Q: The target is a sulfurase from an Acidobacteriota bacterium.

Target sequence: MSGRVERIWLKRAKRGNMDEIREVRVEVGKGIVGNVDQGGWRQITIITQERWEELMRELGVSLDPSSRRANLLLSGVDLAHTGGRVLEVGNARLRVRGETRPCQLMEQTVPGLRGAMTRGWGGGAFAEVLTDGSIAVGNTARWVDEGSATCKP

Starting minibinder: GKMTKKERKKFYNKVKKKLRKKLIKLIDKKFKERGIKSKKFKKAVIAEVLKDLDRPMQDFIDHDDPNFSMNHVISDFEDIIDNLLR

Predicted structure:
Amino acid sequence: MSGRVERIWLKRAKRGNMDEIREVRVEVGKGIVGNVDQGGWRQITIITQERWEELMRELGVSLDPSSRRANLLLSGVDLAHTGGRVLEVGNARLRVRGETRPCQLMEQTVPGLRGAMTRGWGGGAFAEVLTDGSIAVGNTARWVDEGSATCKP
Amino acid sequence: GKMTKKERKKFYNKVKKKLRKKLIKLIDKKFKERGIKSKKFKKAVIAEVLKDLDRPMQDFIDHDDPNFSMNHVISDFEDIIDNLLR
Repeated sequence: MSGRVERIWLKRAKRGNMDEIREVRVEVGKGIVGNVDQGGWRQITIITQERWEELMRELGVSLDPSSRRANLLLSGVDLAHTGGRVLEVGNARLRVRGETRPCQLMEQTVPGLRGAMTRGWGGGAFAEVLTDGSIAVGNTARWVDEGSATCKP
Repeated sequence: GKMTKKERKKFYNKVKKKLRKKLIKLIDKKFKERGIKSKKFKKAVIAEVLKDLDRPMQDFIDHDDPNFSMNHVISDFEDIIDNLLR
């Protein structure tokens, strides 16, 4: 069972526009080459197409997913409560670290959006880059069971 | 106002002590709930979780994360712990 990369955005400056592009390089310990956010805990942010569509139907609006300002839009994966798991996207491996929680800006964009996003990791996930690689629109996304745990009895 | 880098580091060290204690208690609770008795495995899980502890705190120091919250950090680690124990 595998998912797919649907769209990719790059944030070149803090509070800057999200540039939609078709391919990015990722680097261990840094994140997406060219993205303003380098290093740290939140190297890449991810949302899913299915969850976004659910949010839009729930709220009765039609807002482009670029408004979430994430780096990756994936389909065919479920991000809810996946902290610590490893996702292979293209030829890169990413470790999910937590839920990307919506801020007040999301509520100002659409009333009720912030609240709806808090359920089931509706705001998306953030991740750390584990391997250098590249990620492109159309690449597969899949959970990597063999590489996910370092503590086994 | 925004804290200086030195002030953020002092806050980080204070918060890190509290977070460490809470995470060890949480791991102990999770082991009890699942009936897992291996002391060796518990030590390994504690070590793995505490290895990651510095990353969310370092983001606060380096980037002045306006969304920092102890409860949110604990919730993120709870999912990590649950997935380590699956």

A: All structures and binding outcomes here are computed predictions, not measurements.

Q: What do R55E, D59E and I80K do to the binder?

A: In helix 2, R55 forms a salt bridge with target E128, D59 hydrogen-bonds to the backbone of target W41, and both lie against that tryptophan. In helix 3, I80 rests on target G83. The mutant is expected to reduce affinity sharply and has no reliable placement, so the starting design remains the parent. Charge reversal beside E128 may contribute.

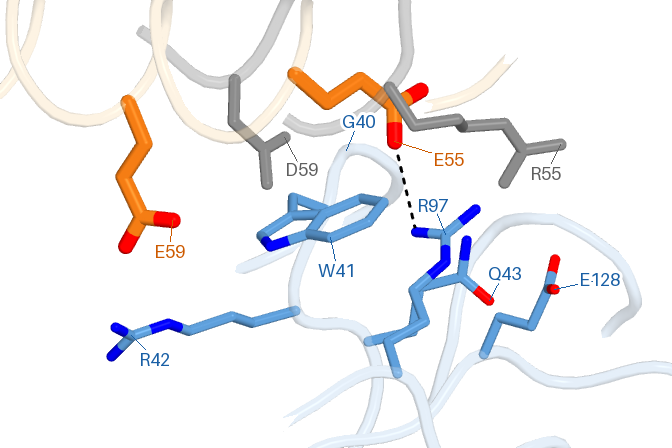
R55E and D59E near target W41, R42 and E128, with old side chains gray, new ones orange and target residues blue. Only one of the repeated predictions is pictured each time, with dashes for its possible hydrogen bonds; the description keeps to bonds found in a majority of the models.

Q: What about I80Q with N83Q?

A: I80 sits on target G83, while binder N83 hydrogen-bonds to the target backbone at H81 and G83 and leans on R85. This mutant underperforms in silico. Its binding position is uncertain; perhaps glutamines fit poorly so close to the target backbone.

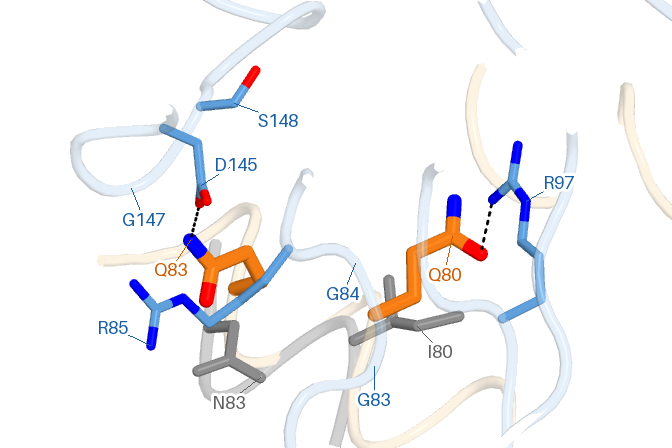
N83Q and I80Q beside target G83, G84 and R85.

Q: How do P56H, N67D and D82N fare?

A: P56 contacts target W41, while N67 and D82 have no steady partner. The modelled interaction gets much stronger, and this becomes the parent. H56 still meets W41, binder F77 joins it there, and D67 grazes target C103. Removing a proline may let helix 2 form more regularly, though no change can be credited alone.

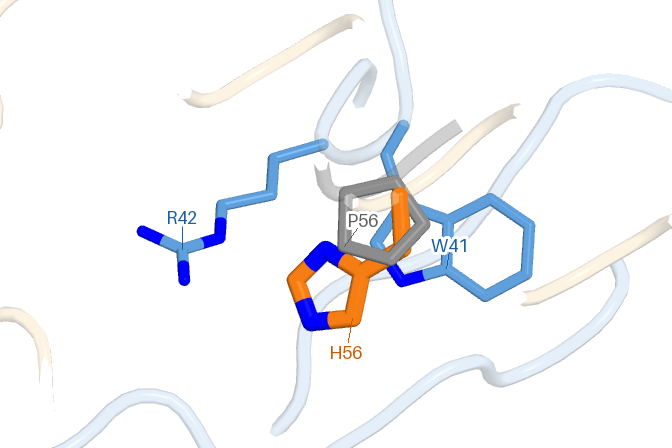
P56H beside target W41 and R42.

Q: And R55F, S75W and R86Q on that parent?

A: R55 lies against target W41 and pairs with E128, close to the like-charged R97. Binder S75 brushes target R101, and R86 sits near target R85. The combination is expected to hurt badly. F55 contacts target G40 and W41, W75 still only brushes R101, Q86 has no partner, and binder H56 gains a hydrogen bond to W41. Aromatic contact probably cannot replace the salt bridge.

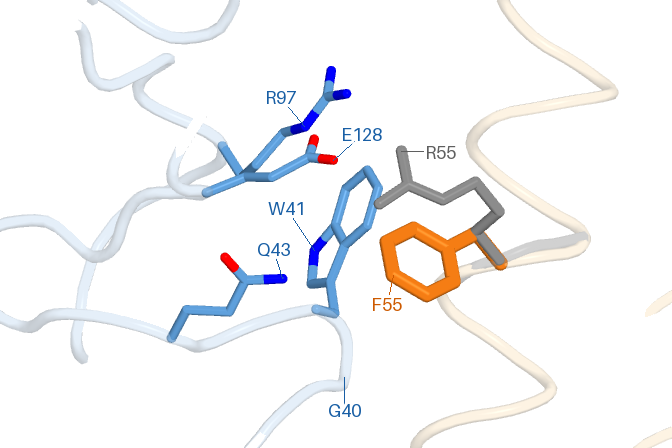
R55F among target G40, W41, R97 and E128.

Q: What happens with D52Q and F60Y?

A: D52 touches target W41 and forms a salt bridge with R97; F60 just reaches target R42. The modelled interaction gets weaker. Q52 keeps W41 and hydrogen-bonds to R97, Y60 bonds to R42, and binder H56 bonds to W41. These neutral hydrogen bonds seem to be worth less than the charge pair.

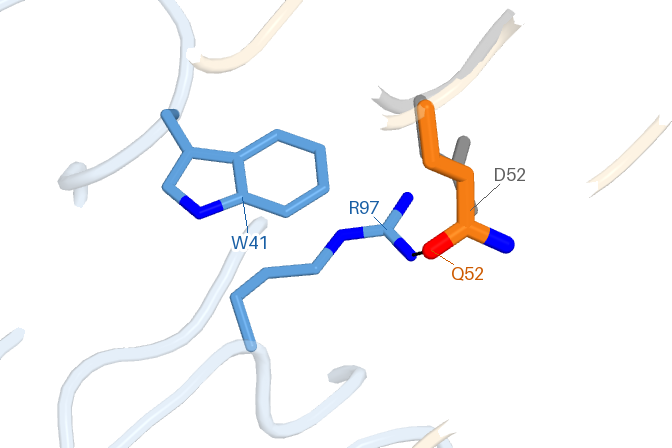
D52Q beside target W41 and R97.

Q: How about D52L, D76Q and R86T?

A: D52 meets target W41 and R97. D76 rests on target G98, bonds to the E99 backbone and pairs with R101, while R86 neighbors target R85. The mutant underperforms heavily in silico. L52 retains W41, Q76 retains the backbone bond, and T86 is unengaged. Binder D67 gains links to target R101 and R114, but binder D65 loses target R42 and F77 loses W41. Removing acids that face arginines is the likely cost.

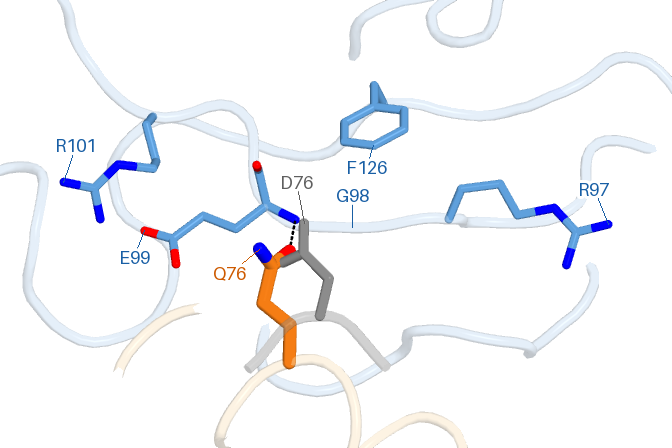
D76Q near target G98, E99 and R101.

Q: What comes of D79Q with I80P?

A: D79 lies against target H81 and hydrogen-bonds to it, and I80 covers target G83. The pair is expected to reduce affinity greatly. No dependable complex emerges, possibly because proline, lacking a backbone hydrogen-bond donor, distorts helix 3.

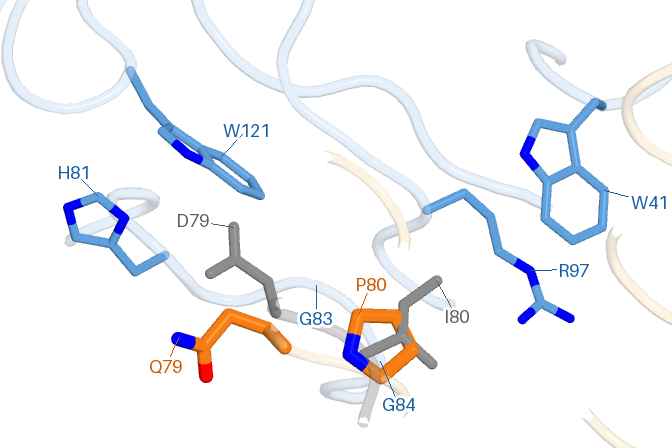
D79Q and I80P near target H81, G83 and W121.

Q: And H56V, I80E and R86H?

A: H56 contacts target W41, I80 contacts target G83, and R86 is near target R85. The modelled interaction gets far weaker, with no trustworthy arrangement to inspect. Pressing a charge against the target backbone at binder position 80 could be costly, but the changes are not separated.

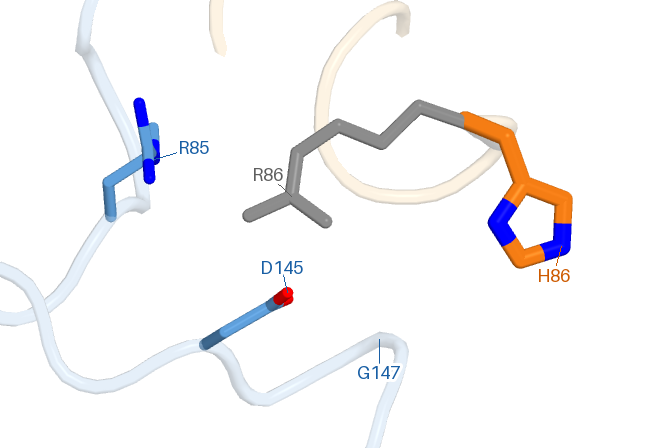
R86H, laid onto the parent's pose, near target R85 and D145.

Q: What do H56A and N71A give?

A: H56 lies against target W41, and N71 has no lasting contact. The mutant outperforms in silico and becomes the parent. A56 keeps the W41 contact, A71 stays unengaged, and binder F60 now settles against target R42. Alanine favors helices, so either change might steady the binding face.

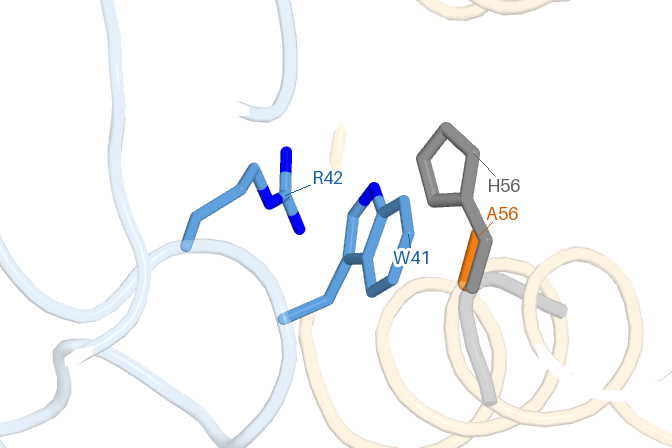
H56A beside target W41 and R42.

Q: How does that parent take D79N, I80Y and R86Q?

A: D79 bonds to target H81, I80 sits on target G83, and R86 faces target R85. These changes are expected to hurt considerably. N79 bonds to the backbone of H81 and G83 and reaches target W121, Y80 spreads over G83 and G84, and Q86 has no partner. However, binder H72 loses its backbone bond to target R101, and binder N83 leaves R85. The bulky tyrosine may unseat helix 3.

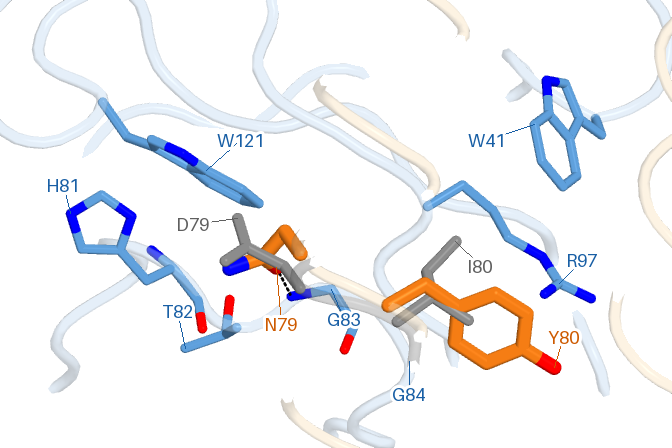
D79N and I80Y among target H81, G83, G84 and W121.

Q: What about F77W with R86D?

A: F77 rests against target W41, and R86 is close to the like-charged target R85. In silico, the mutant underperforms by a wide margin and cannot be placed reliably. An acid should relieve that repulsion, so crowding by the larger ring is a plausible but unproven cause.

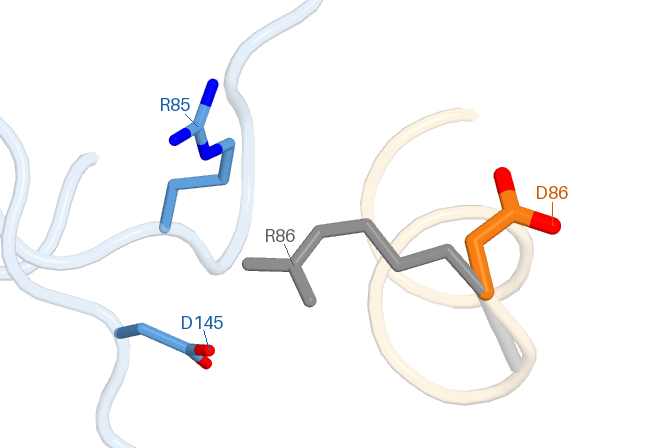
R86D, laid onto the parent's pose, near target R85 and D145.

Q: And D59S with F60L?

A: In this parent, D59 touches target W41 and pairs with R42, which F60 also contacts. The changes are expected to reduce affinity. S59 meets target G40 and W41 and bonds to the W41 backbone, L60 loses contact, and binder D79 gains target W121. Letting go of R42 probably outweighs those gains.

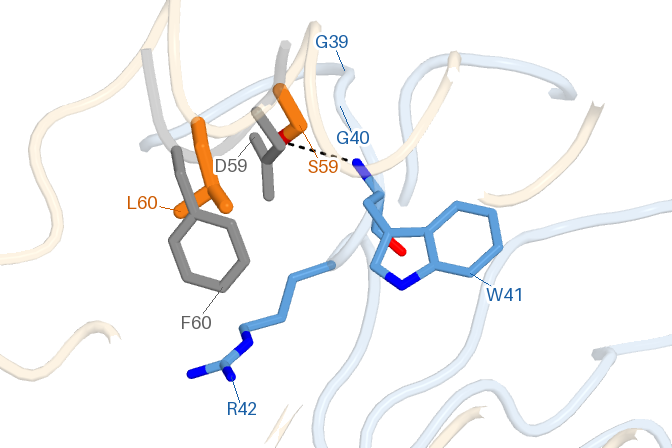
D59S and F60L beside target G40, W41 and R42.

Q: What follows from E7Q and A56V?

A: E7, in helix 1, has no steady contact, and A56 lies against target W41. The modelled interaction gets weaker. Q7 remains unengaged and V56 still touches W41, but binder F60 slips off target R42. Valine branches close to the backbone and may suit this helix less than alanine.

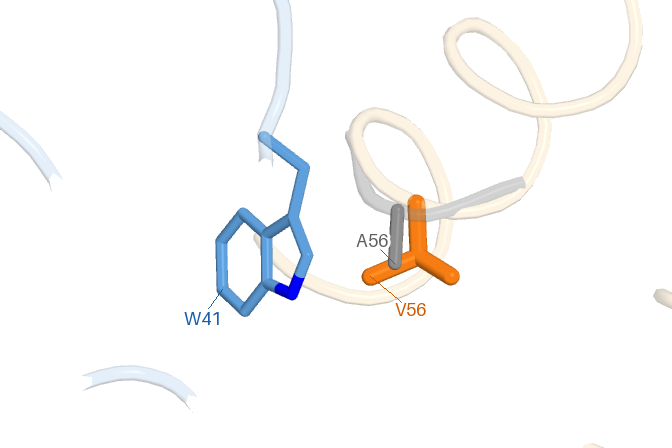
A56V beside target W41.

Q: How about S75V and I80N?

A: S75 skims target R101, and I80 covers target G83. This mutant is expected to hurt severely, and its placement is unresolved. Asparagine is polar and a poor helix former, so it may be a weak substitute for isoleucine, though V75 could also matter.

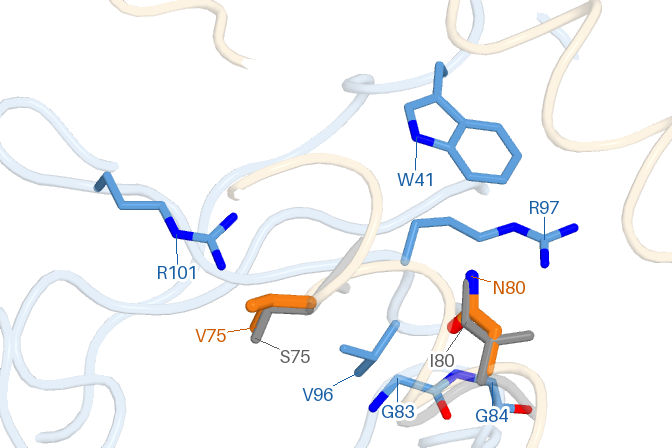
I80N and S75V, laid onto the parent's pose, near target G83, G84 and R101.

Q: What do A56E, D67A and L84I do?

A: A56 contacts target W41, D67 now forms a salt bridge with target R114, and L84 grazes target S148 and A149. The modelled interaction gets much weaker. E56 keeps W41, but A67 and I84 have no steady partners, and binder F60 and F77 lose target R42 and W41, respectively. Both the missing bridge and disturbed packing may contribute.

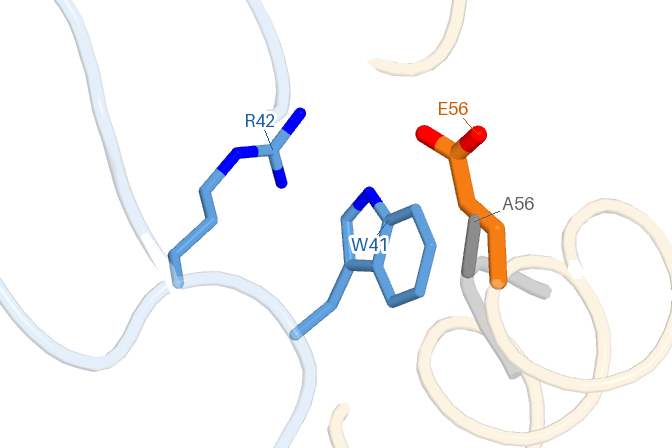
A56E beside target W41 and R42.

Q: And R55Y with F77L?

A: Both original residues contact target W41, and R55 also pairs with target E128. The mutant is expected to reduce affinity substantially. Y55 keeps W41 without the bridge, L77 hardly reaches it, and binder F60 leaves target R42. New salt bridges from binder E48 and D52 to target R95 apparently cannot compensate.

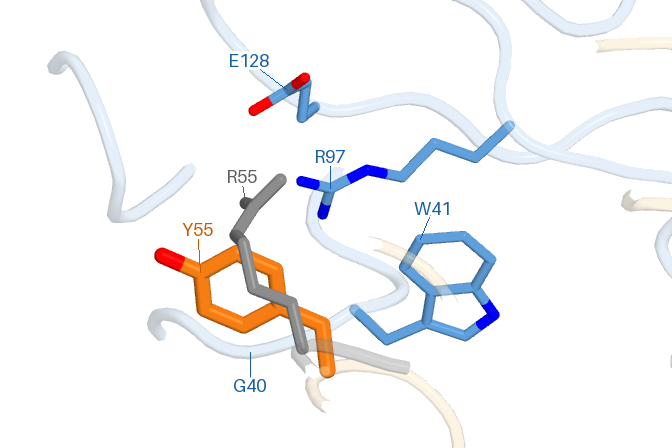
R55Y near target W41, R97 and E128.

Q: How do S38L, D59I and I80S fare?

A: S38 brushes target P153, D59 engages target W41 and R42, and I80 rests on target G83. The mutant underperforms in silico. L38 still brushes P153, I59 contacts target G40 and W41, and S80 bonds to the backbone of target G84. Binder F60 moves from R42 to W41, while D52 and R55 leave W41. That rearrangement and the lost R42 bridge may explain the decline.

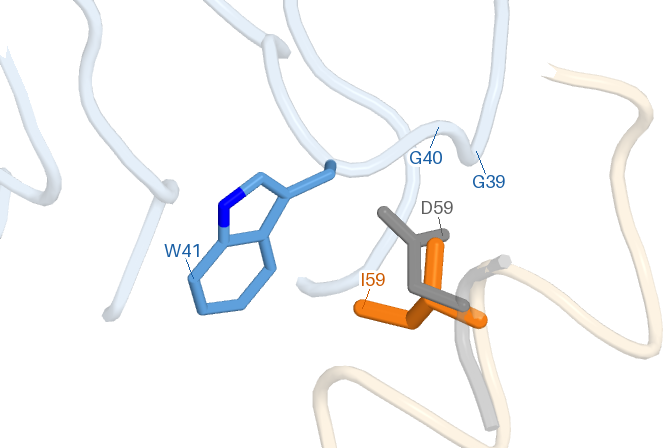
D59I near target G39, G40 and W41, with the parent laid onto the mutant's pose.

Q: What happens with A56V, D59E and D76Y?

A: A56 and D59 touch target W41, D59 pairs with target R42, and D76 engages target G98, E99 and R101. The modelled interaction gets far weaker, and the binder shifts. V56 keeps W41, E59 pairs with target R97 but approaches the like-charged E128, and Y76 lies against target W41, R95 and R97. Binder D52 loses W41 and R97, and R55 loses W41. The short aspartates probably help hold the helices in register.

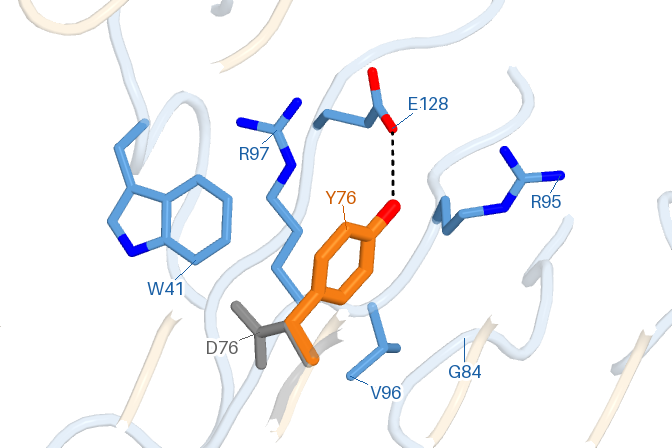
D76Y near target W41, R95 and R97, with the parent laid onto the mutant's pose.

Q: What about F77L and D79F?

A: F77 lies against target W41, and D79 bonds to target H81. The pair is expected to hurt greatly, leaving no convincing bound arrangement. Leucine may be too small to cover W41, and the phenylalanine side chain cannot replace the hydrogen bond.

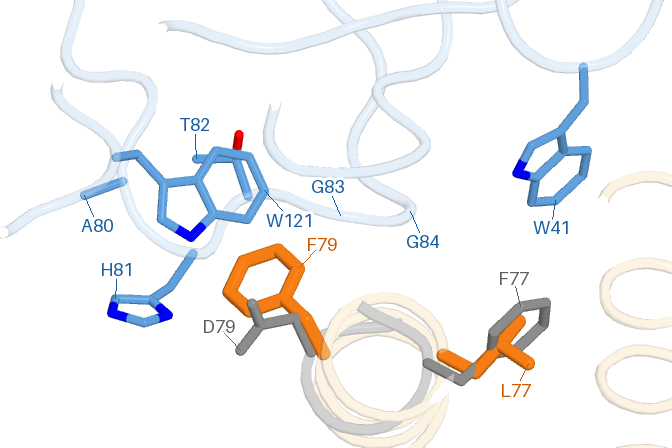
D79F and F77L, laid onto the parent's pose, near target W41, H81 and W121.

Q: Which design comes out best?

A: The parent made with H56A and N71A, which far outperforms the start in silico and has a confidently predicted interface. Relative to the start, it carries P56A, N67D, N71A and D82N.

Final sequence: GKMTKKERKKFYNKVKKKLRKKLIKLIDKKFKERGIKSKKFKKAVIAEVLKDLDRAMQDFIDHDDPDFSMAHVISDFEDIINNLLR

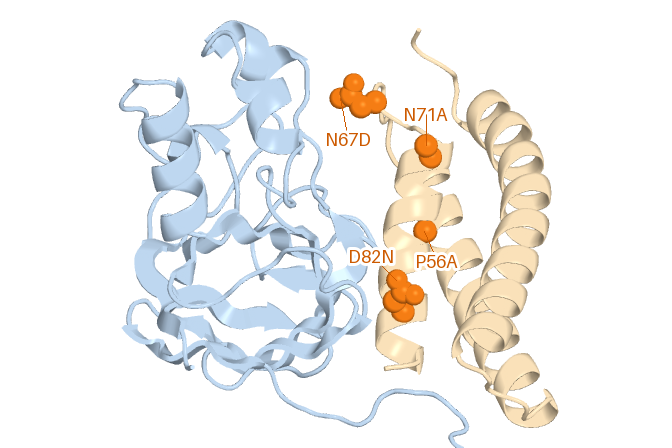
The final complex, with the target pale blue, the binder pale orange and side chains that differ from the start as orange spheres.

Q: What does this target want from a binder?

A: The predictions favor surrounding target W41 with binder D52, R55, A56, D59 and F77, with a small, helix-friendly residue at 56 and phenylalanine at 77. They also favor matching charges: binder D52 with target R97, D59 and D65 with target R42, D67 with target R114, D76 with target R101, and R55 with target E128. Binder F60 adds contact with R42, and H72 with R101. Along target H81 and G83, they favor short hydrogen-bonding side chains at binder 79 and 83 and isoleucine at 80.

They disfavor neutralizing or reversing the paired charges, aromatics at 55, valine at 56, and proline, polar or bulky residues at 80. Extra contacts often fail to make up for a lost salt bridge. Because every mutant combines changes, each preference for an individual position remains an inference.